# Substitutions in a minibinder against a protease inhibitor I42 family protein

This site on a protease inhibitor I42 family protein poses a problem of mixed chemistry. Its strands expose hydrophobic side chains, while the neighboring loops place prolines and tryptophans among charged residues. A binder has to cover the nonpolar surface without burying polar groups that have no partner.

Target sequence: MRRFLCCCIAAFGLSPNCWADKVLTQLEHQKTVVLKPKESLTVKLPTNPSTGYLWFLESSDTQADTLQLTQDWKFIPRDKNQRQPIGDTTWRFTAKQAGEVTLRFIYRKPWQGPEIEPLDIREYRLVVSEQG

Starting minibinder, 93 residues: QPPLEPFDGEYQSAAVIDVDDPDDPETILAAVAEYLREEGDDPPPLILSQGDRQVVAFARVDGDRVDVLIVRQDRDGRITEQVATLPRAAVRQ

In silico complex, binder last:
Amino acid sequence: MRRFLCCCIAAFGLSPNCWADKVLTQLEHQKTVVLKPKESLTVKLPTNPSTGYLWFLESSDTQADTLQLTQDWKFIPRDKNQRQPIGDTTWRFTAKQAGEVTLRFIYRKPWQGPEIEPLDIREYRLVVSEQG
Amino acid sequence: QPPLEPFDGEYQSAAVIDVDDPDDPETILAAVAEYLREEGDDPPPLILSQGDRQVVAFARVDGDRVDVLIVRQDRDGRITEQVATLPRAAVRQ
Repeated sequence: MRRFLCCCIAAFGLSPNCWADKVLTQLEHQKTVVLKPKESLTVKLPTNPSTGYLWFLESSDTQADTLQLTQDWKFIPRDKNQRQPIGDTTWRFTAKQAGEVTLRFIYRKPWQGPEIEPLDIREYRLVVSEQG
Repeated sequence: QPPLEPFDGEYQSAAVIDVDDPDDPETILAAVAEYLREEGDDPPPLILSQGDRQVVAFARVDGDRVDVLIVRQDRDGRITEQVATLPRAAVRQ
């Protein structure tokens, strides 16, 4: 009964759209992805840090007006209880205003400097659109 | 020669370690020292974590000192590589 009178709870913090991220992995390399404003996007890239290789987000056109980085680099091991050499490096973004952004991630050893060619590259073209 | 080449090598594992503040260099160095005390002088890459904040530390024992490469990415996407040093004697404390 009391929850009926407090409908603001249902409208307040429990919207499913606030938690539904699109997820990009290595499989979406070079694809175009469409987002609406306020949608969230997670990039999730398989990483073996025991090799010394890490994924880095290359500096880009990620302007605060179109796409905002809301979670920095984070490595998540696939099995926290085992010495697994692999996990995923993640970033989270929130779409802001209409526009277009290309995200570019590079896989390299940090001590090799930026002039050394990365071992791998993943690129995504993001289009933020209010169409609908 | 960039000072980062000494950290190049073959690693066989990685470790994820919870710390109080991965942005604080003193916290990072204390975690490395603790790992060296418990696990020995050939540490894997150490992923130092608190919630959504992480850095990666690569440590190399070089004679009477320990050199630590601290790798993070800032909000502008820039990769920051910092080398810090602690005396090997401090590892025993």

All structures and outcomes here are predicted computationally, not measured by experiment. Each variant in this ranked series is made from, and compared with, the best design so far, called the incumbent. Substitutions are always in the binder, and target residues are marked as such.

## I47F and D76R

Strand residue I47 rests against target P49 and F75, while loop residue D76 only grazes target S59. The calculation strongly favors this variant, which becomes the incumbent. F47 keeps both neighbors and also reaches target L54, whereas R76 makes no lasting contact. The larger ring probably fills this hydrophobic patch better, although the two substitutions are not separated here.

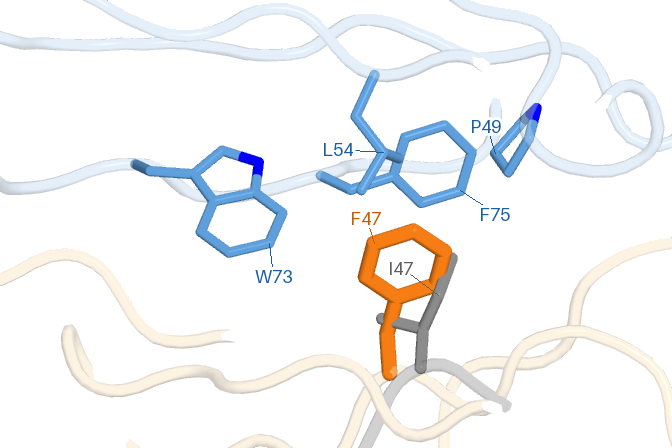
I47F beside target P49, L54, W73 and F75, with the old side chain gray, the new one orange and target residues blue. The close-ups each come from a single predicted structure, whose polar contacts are dashed; some don't hold up in repeat predictions, and the text doesn't count them.

## Y11H, Q54M and F58L

Y11, in a loop, touches target S50, G52 and W111. On a strand, Q54 lies against target K74 and F75 and hydrogen bonds to the latter's backbone, while F58 meets target L54, P110 and W111. The combination is strongly disfavored. No reliable binding arrangement emerges, so the new contacts are unknown. Losing two large rings and a hydrogen bonding amide may simply remove too much.

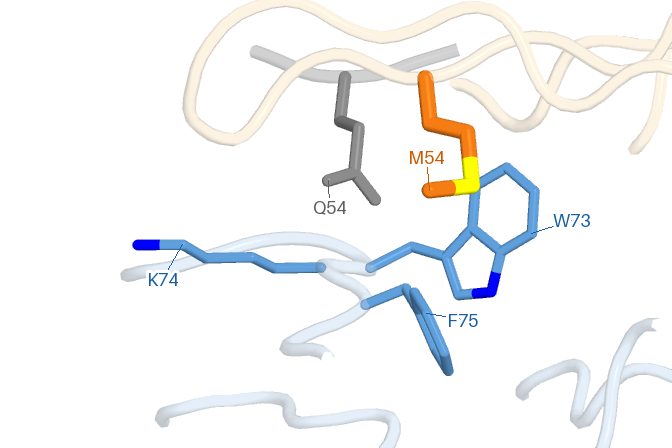
Q54M with target W73, K74 and F75.

## F7L and Y11F

Loop residues F7 and Y11 both touch target W111, and Y11 also shares a backbone hydrogen bond with target S50. The calculation disfavors the pair by a wide margin. The binder shifts: L7 gains a backbone hydrogen bond with target W111, but F11 leaves target S50 and G52, and binder D8 loses its polar links to target K109 and W111. These modest changes seem to reseat the whole loop.

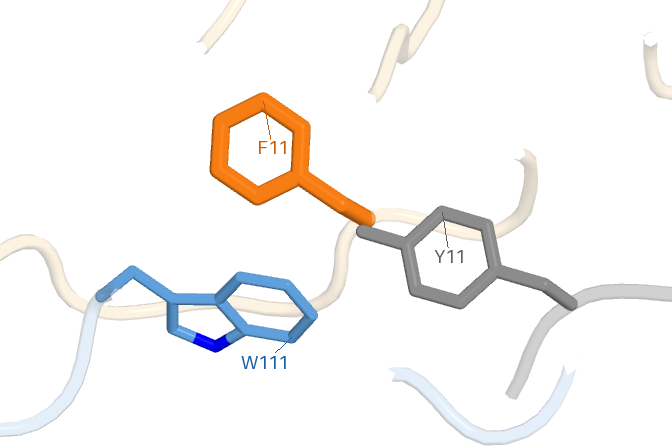
Y11F near target W111, with the old binder overlaid on the new pose.

## P6S, A14V and E81R

P6 has no persistent partner, loop residue A14 touches target P49 and P85, and strand residue E81 meets target P110 and forms a salt bridge with target R108. This variant is favored, and all three substitutions carry forward. V14 adds contact with target S50 and a backbone hydrogen bond with target R83. R81 gives up the salt bridge but hydrogen bonds to the backbone of target P110. Either change could explain the gain.

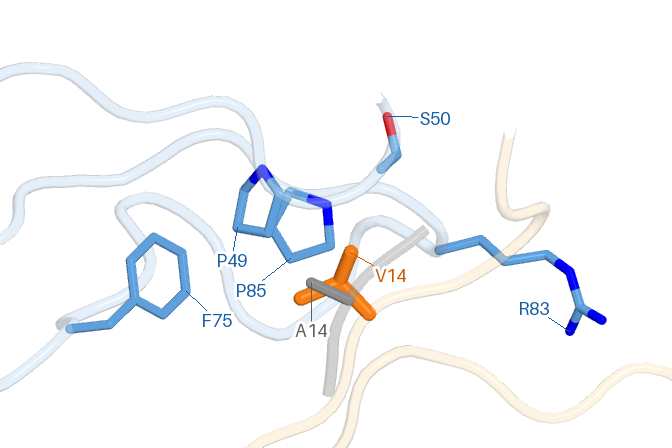
A14V among target P49, S50, F75, R83 and P85.

## Q54N and R76D

Q54 hydrogen bonds to the backbone of target F75, and in this incumbent the backbone of R76 bonds to target S59. The result is heavily disfavored. N54 retains only target K74, D76 merely brushes target S59, and the backbone links from binder Q12 and V14 to target R83 disappear. Asparagine, one methylene shorter, probably cannot bring its amide to the target strand, though R76D may contribute.

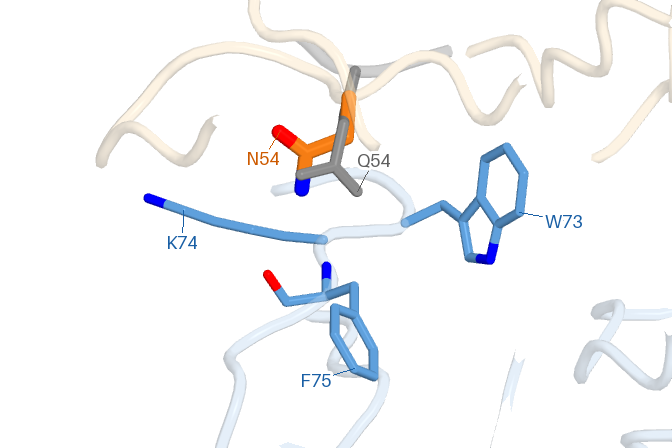
Q54N beside target W73, K74 and F75.

## D52P, R75S and R81P

Loop residue D52 touches target Q71 and pairs with target K74, R75 skims target L69 and D72, and R81 bonds to the backbone of target P110. The calculation strongly disfavors the set. The binder moves, P52 and S75 have no stable contacts, and P81 only grazes target P110. Proline can replace neither polar interaction, and it may also distort the strand at position 81.

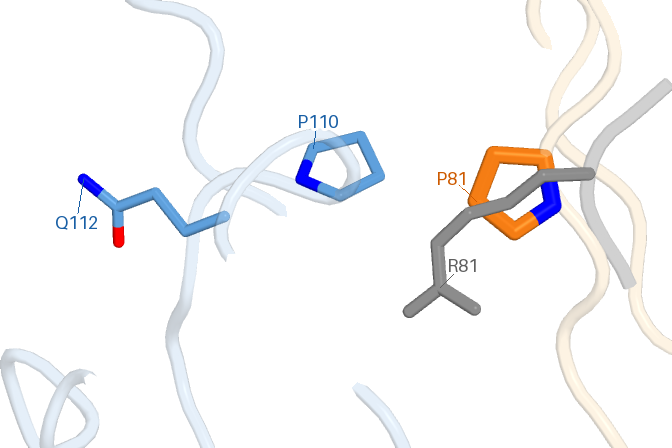
R81P with target P110 and Q112.

## G51Y and D74H

The backbone of loop residue G51 hydrogen bonds to target K74, while binder D74 lightly touches target D72. Together the substitutions are sharply disfavored. H74 keeps that marginal contact, but Y51 loses the hydrogen bond and finds no partner for its ring. Glycine may allow a loop shape that larger residues resist.

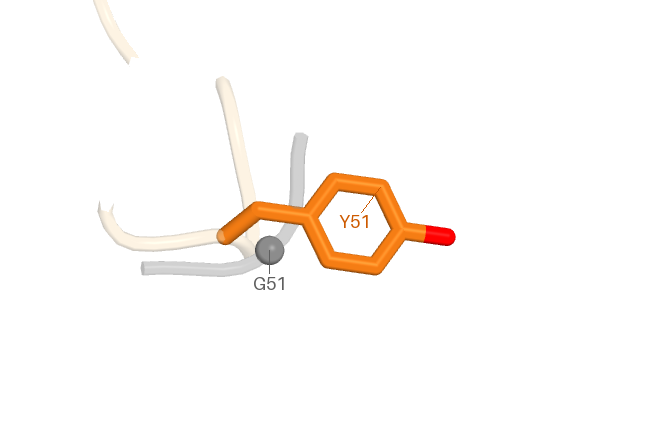
G51Y, with no target residue close enough to draw.

## Y11I and S13D

Y11 rests on target S50 and uses its backbone to bond with target S50 and Q84, while nearby S13 touches target R83. This variant is strongly disfavored, even though D13 forms a salt bridge with that arginine. I11 touches only target W111, and binder Q12 and V14 lose their backbone bonds to target R83. One new charge pair apparently cannot make up for the loop's lost hydrogen bonds.

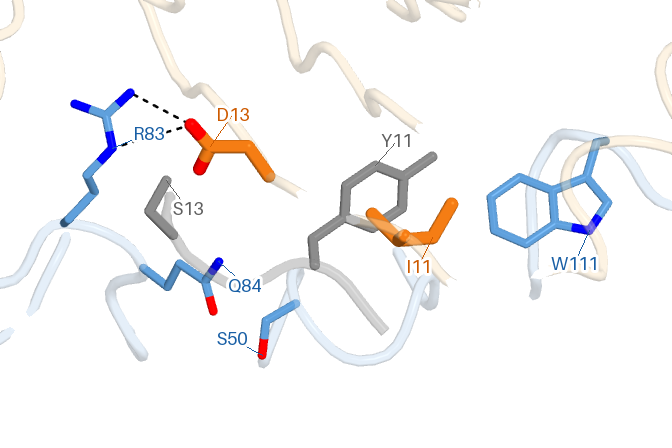
Y11I and S13D with target S50, R83, Q84 and W111.

## F7Q, F47P and F58L

F7 contacts target W111, F47 covers target P49, L54 and F75, and F58 spans target L54, P110 and W111. Replacing all three is heavily disfavored by the calculation, which finds no dependable placement for the binder. Lost aromatic surface is a likely cause, and proline at 47 could also disrupt the binder's own sheet.

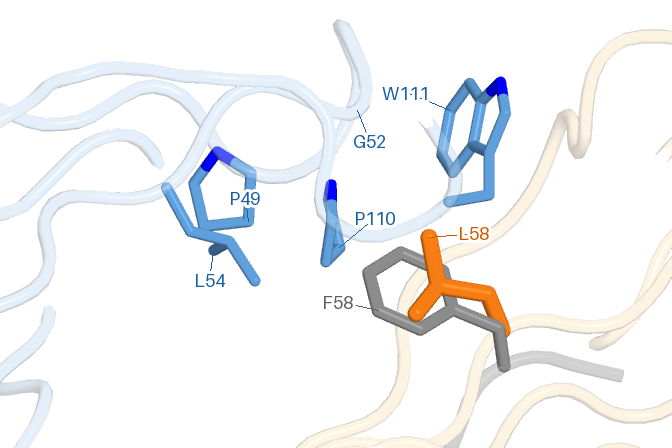
F58L with target P49, G52, L54, P110 and W111.

## P44V and I79V

Of these strand residues, P44 makes no regular contact and I79 leans on target F56. The calculation favors the pair, making this variant the incumbent. V44 also lacks a partner and V79 still meets target F56, so the contacts do not explain the improvement. Valine's preference for strands might help.

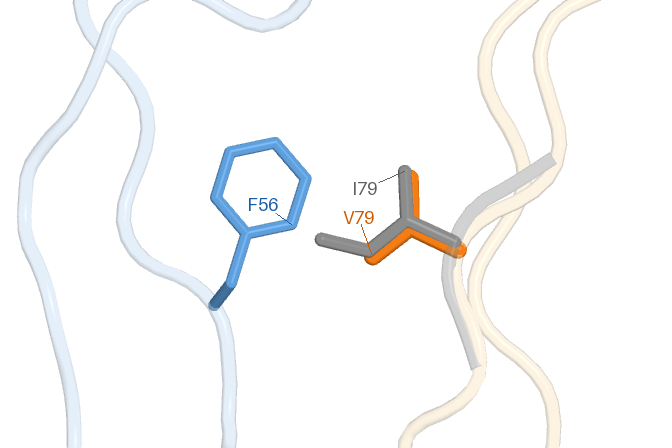
I79V next to target F56.

## F58V and V71L

F58 lies against target L54, P110 and W111, and V71, on the next strand, against target F56 and P110. The variant is disfavored by a large margin. V58 no longer engages the target, and L71 trades target F56 for W73. Extra bulk at 71 seems unable to replace the missing ring.

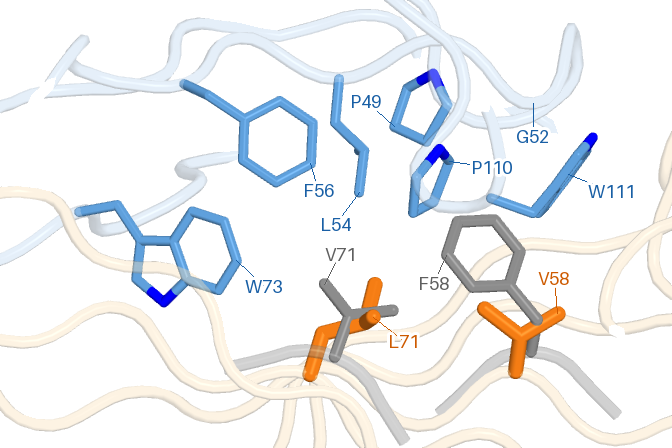
V71L and F58V with target L54, F56, W73, P110 and W111 among the residues drawn.

## P25R and Q50E

Neither helix residue P25 nor strand residue Q50 consistently touches the target. Even so, the calculation strongly disfavors their replacement. R25 gains no partner and E50 just brushes target K74, while the hydrogen bonds of binder Y11 rearrange. Contacts at the substituted positions offer no clear explanation.

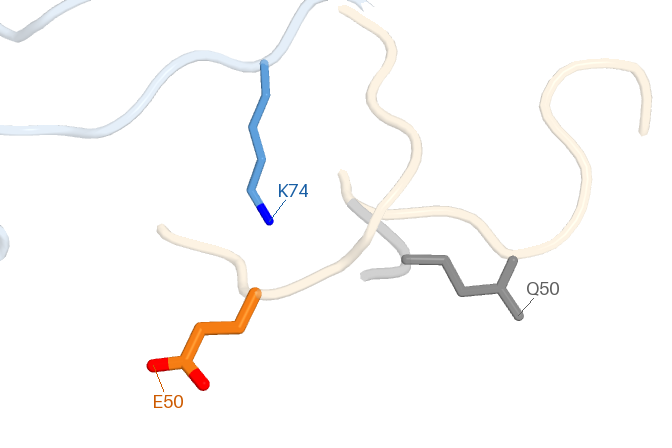
Q50E near target K74, with the old binder superimposed on the new pose.

## R72G and Q73L

On one strand, R72 grazes target W73, while binder Q73 touches target F56, L57 and W73 and bonds to the backbone of target L57. The calculation is essentially indifferent, and the incumbent stays. G72 remains marginal, L73 settles against target D72 and W73, and binder V71 also reaches that tryptophan. New packing may offset the lost hydrogen bond.

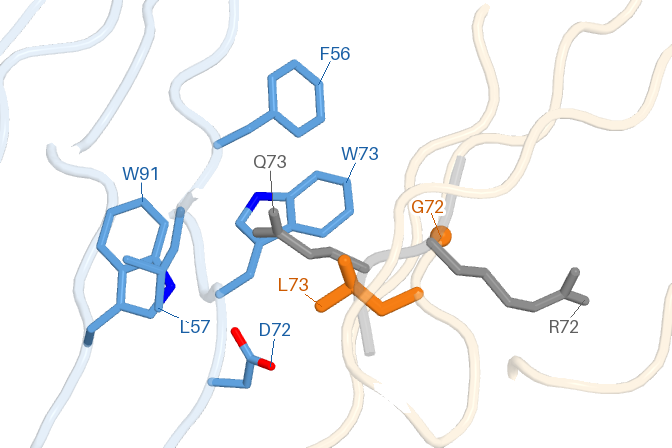
Q73L and R72G with target F56, L57, D72, W73 and W91.

## D8Y and E39D

Loop residue D8 forms a salt bridge with target K109 and a hydrogen bond to target W111. The backbone of helix residue E39 bonds to target R83. This pair is strongly disfavored. Y8 touches the same target residues without either polar interaction, D39 disengages, and binder D42 loses its salt bridge with target R83. Packing alone seems a poor substitute for the carboxylate at 8, though both sites may matter.

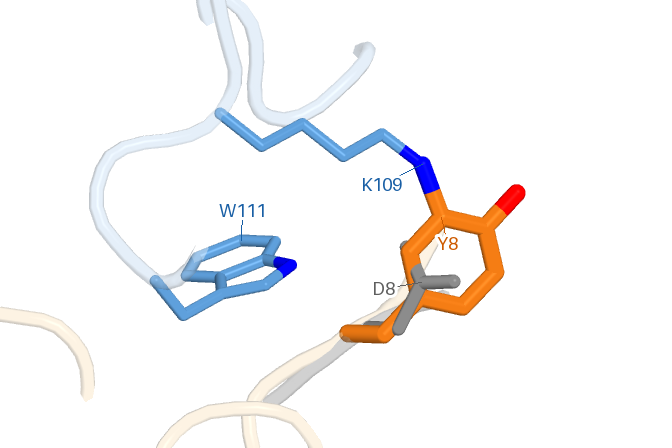
D8Y beside target K109 and W111.

## S13Y, V14L and G51Q

S13 touches target R83, V14 nestles among target P49, S50, F75, Q84 and P85, and G51 bonds to target K74. The calculation sharply disfavors this variant. Y13 has no steady partner, Q51 only skims target K74, and L14 keeps just target P49 and S50, losing the backbone bond with target R83. Leucine may be too long here, but the loss of glycine could also be responsible.

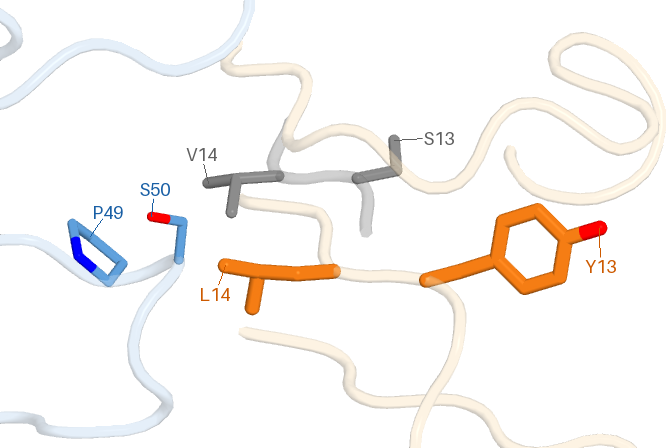
V14L and S13Y near target P49 and S50, with the old binder overlaid on the new pose.

## F7I, D8W and L69W

Binder F7, D8 and strand residue L69 all surround target W111, with D8 also pairing with target K109. The substitutions are heavily disfavored. None of the new side chains holds a contact with the target, suggesting that two added tryptophans are too bulky for this cluster.

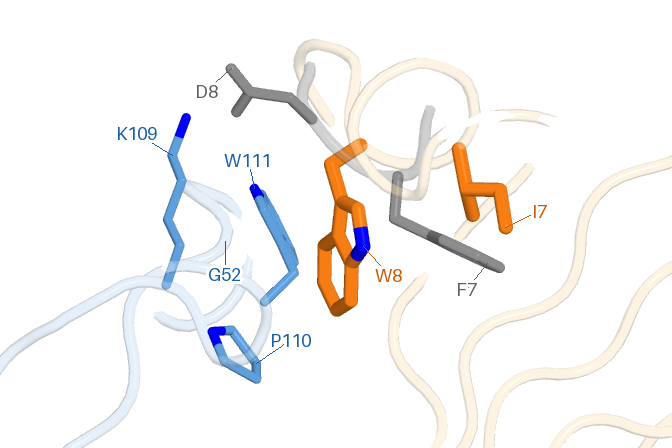
D8W and F7I with target G52, K109, P110 and W111.

## G9Y, S13Q and V16L

G9 brushes target S50 and T51, S13 touches target R83, and strand residue V16 sits on target F75 and P77. The variant is neither favored nor disfavored, so it is not carried forward. Y9 and Q13 make only glancing contacts, and L16 keeps both partners. These positions appear tolerant, even though binder D8 loses its hydrogen bond and D42 its salt bridge.

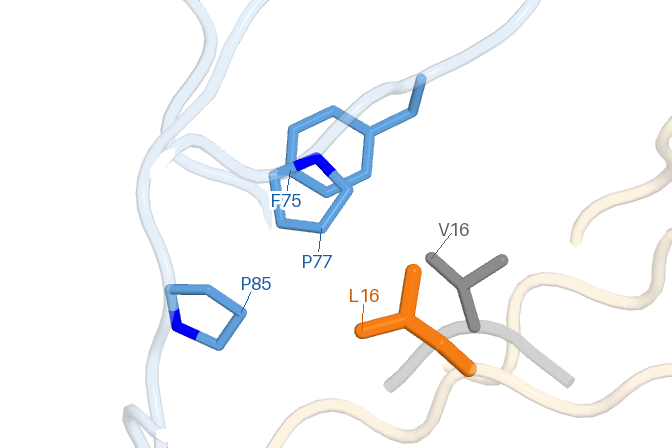
V16L with target F75, P77 and P85.

## What this target wants from a binder

The best design carries P6S, A14V, P44V, I47F, D76R, I79V and E81R, and the calculation strongly favors it over the start.

Its sequence: QPPLESFDGEYQSVAVIDVDDPDDPETILAAVAEYLREEGDDPVPLFLSQGDRQVVAFARVDGDRVDVLIVRQDRRGRVTRQVATLPRAAVRQ

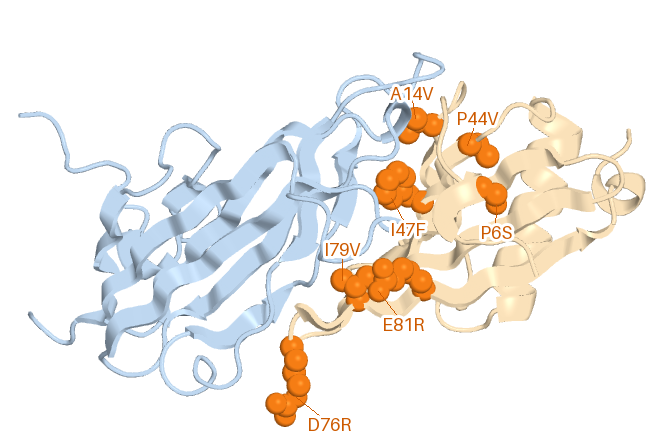
The whole final complex, with the target pale blue, the binder pale orange and side chains that differ from the start as orange spheres.

The predictions favor an aromatic center, with F47 over target P49, L54 and F75, and F58 against target L54, P110 and W111. Binder L4, F7, Y11 and L69 complete the enclosure of target W111. Compact valines suit position 14, between target P49 and P85, and position 79, on target F56.

Around that center, they favor polar groups with suitable charge and reach: D8 for target K109, D52 for target K74, and Q54 and R81 for the backbones of target F75 and P110. Positions 9, 16, 72 and 73 look more permissive.

The calculations argue against shrinking F58, shortening Q54, replacing Y11 or G51, putting large rings at 8, and introducing proline at contact positions. Because every variant combines substitutions, each of these preferences is an inference about a single position from a joint result.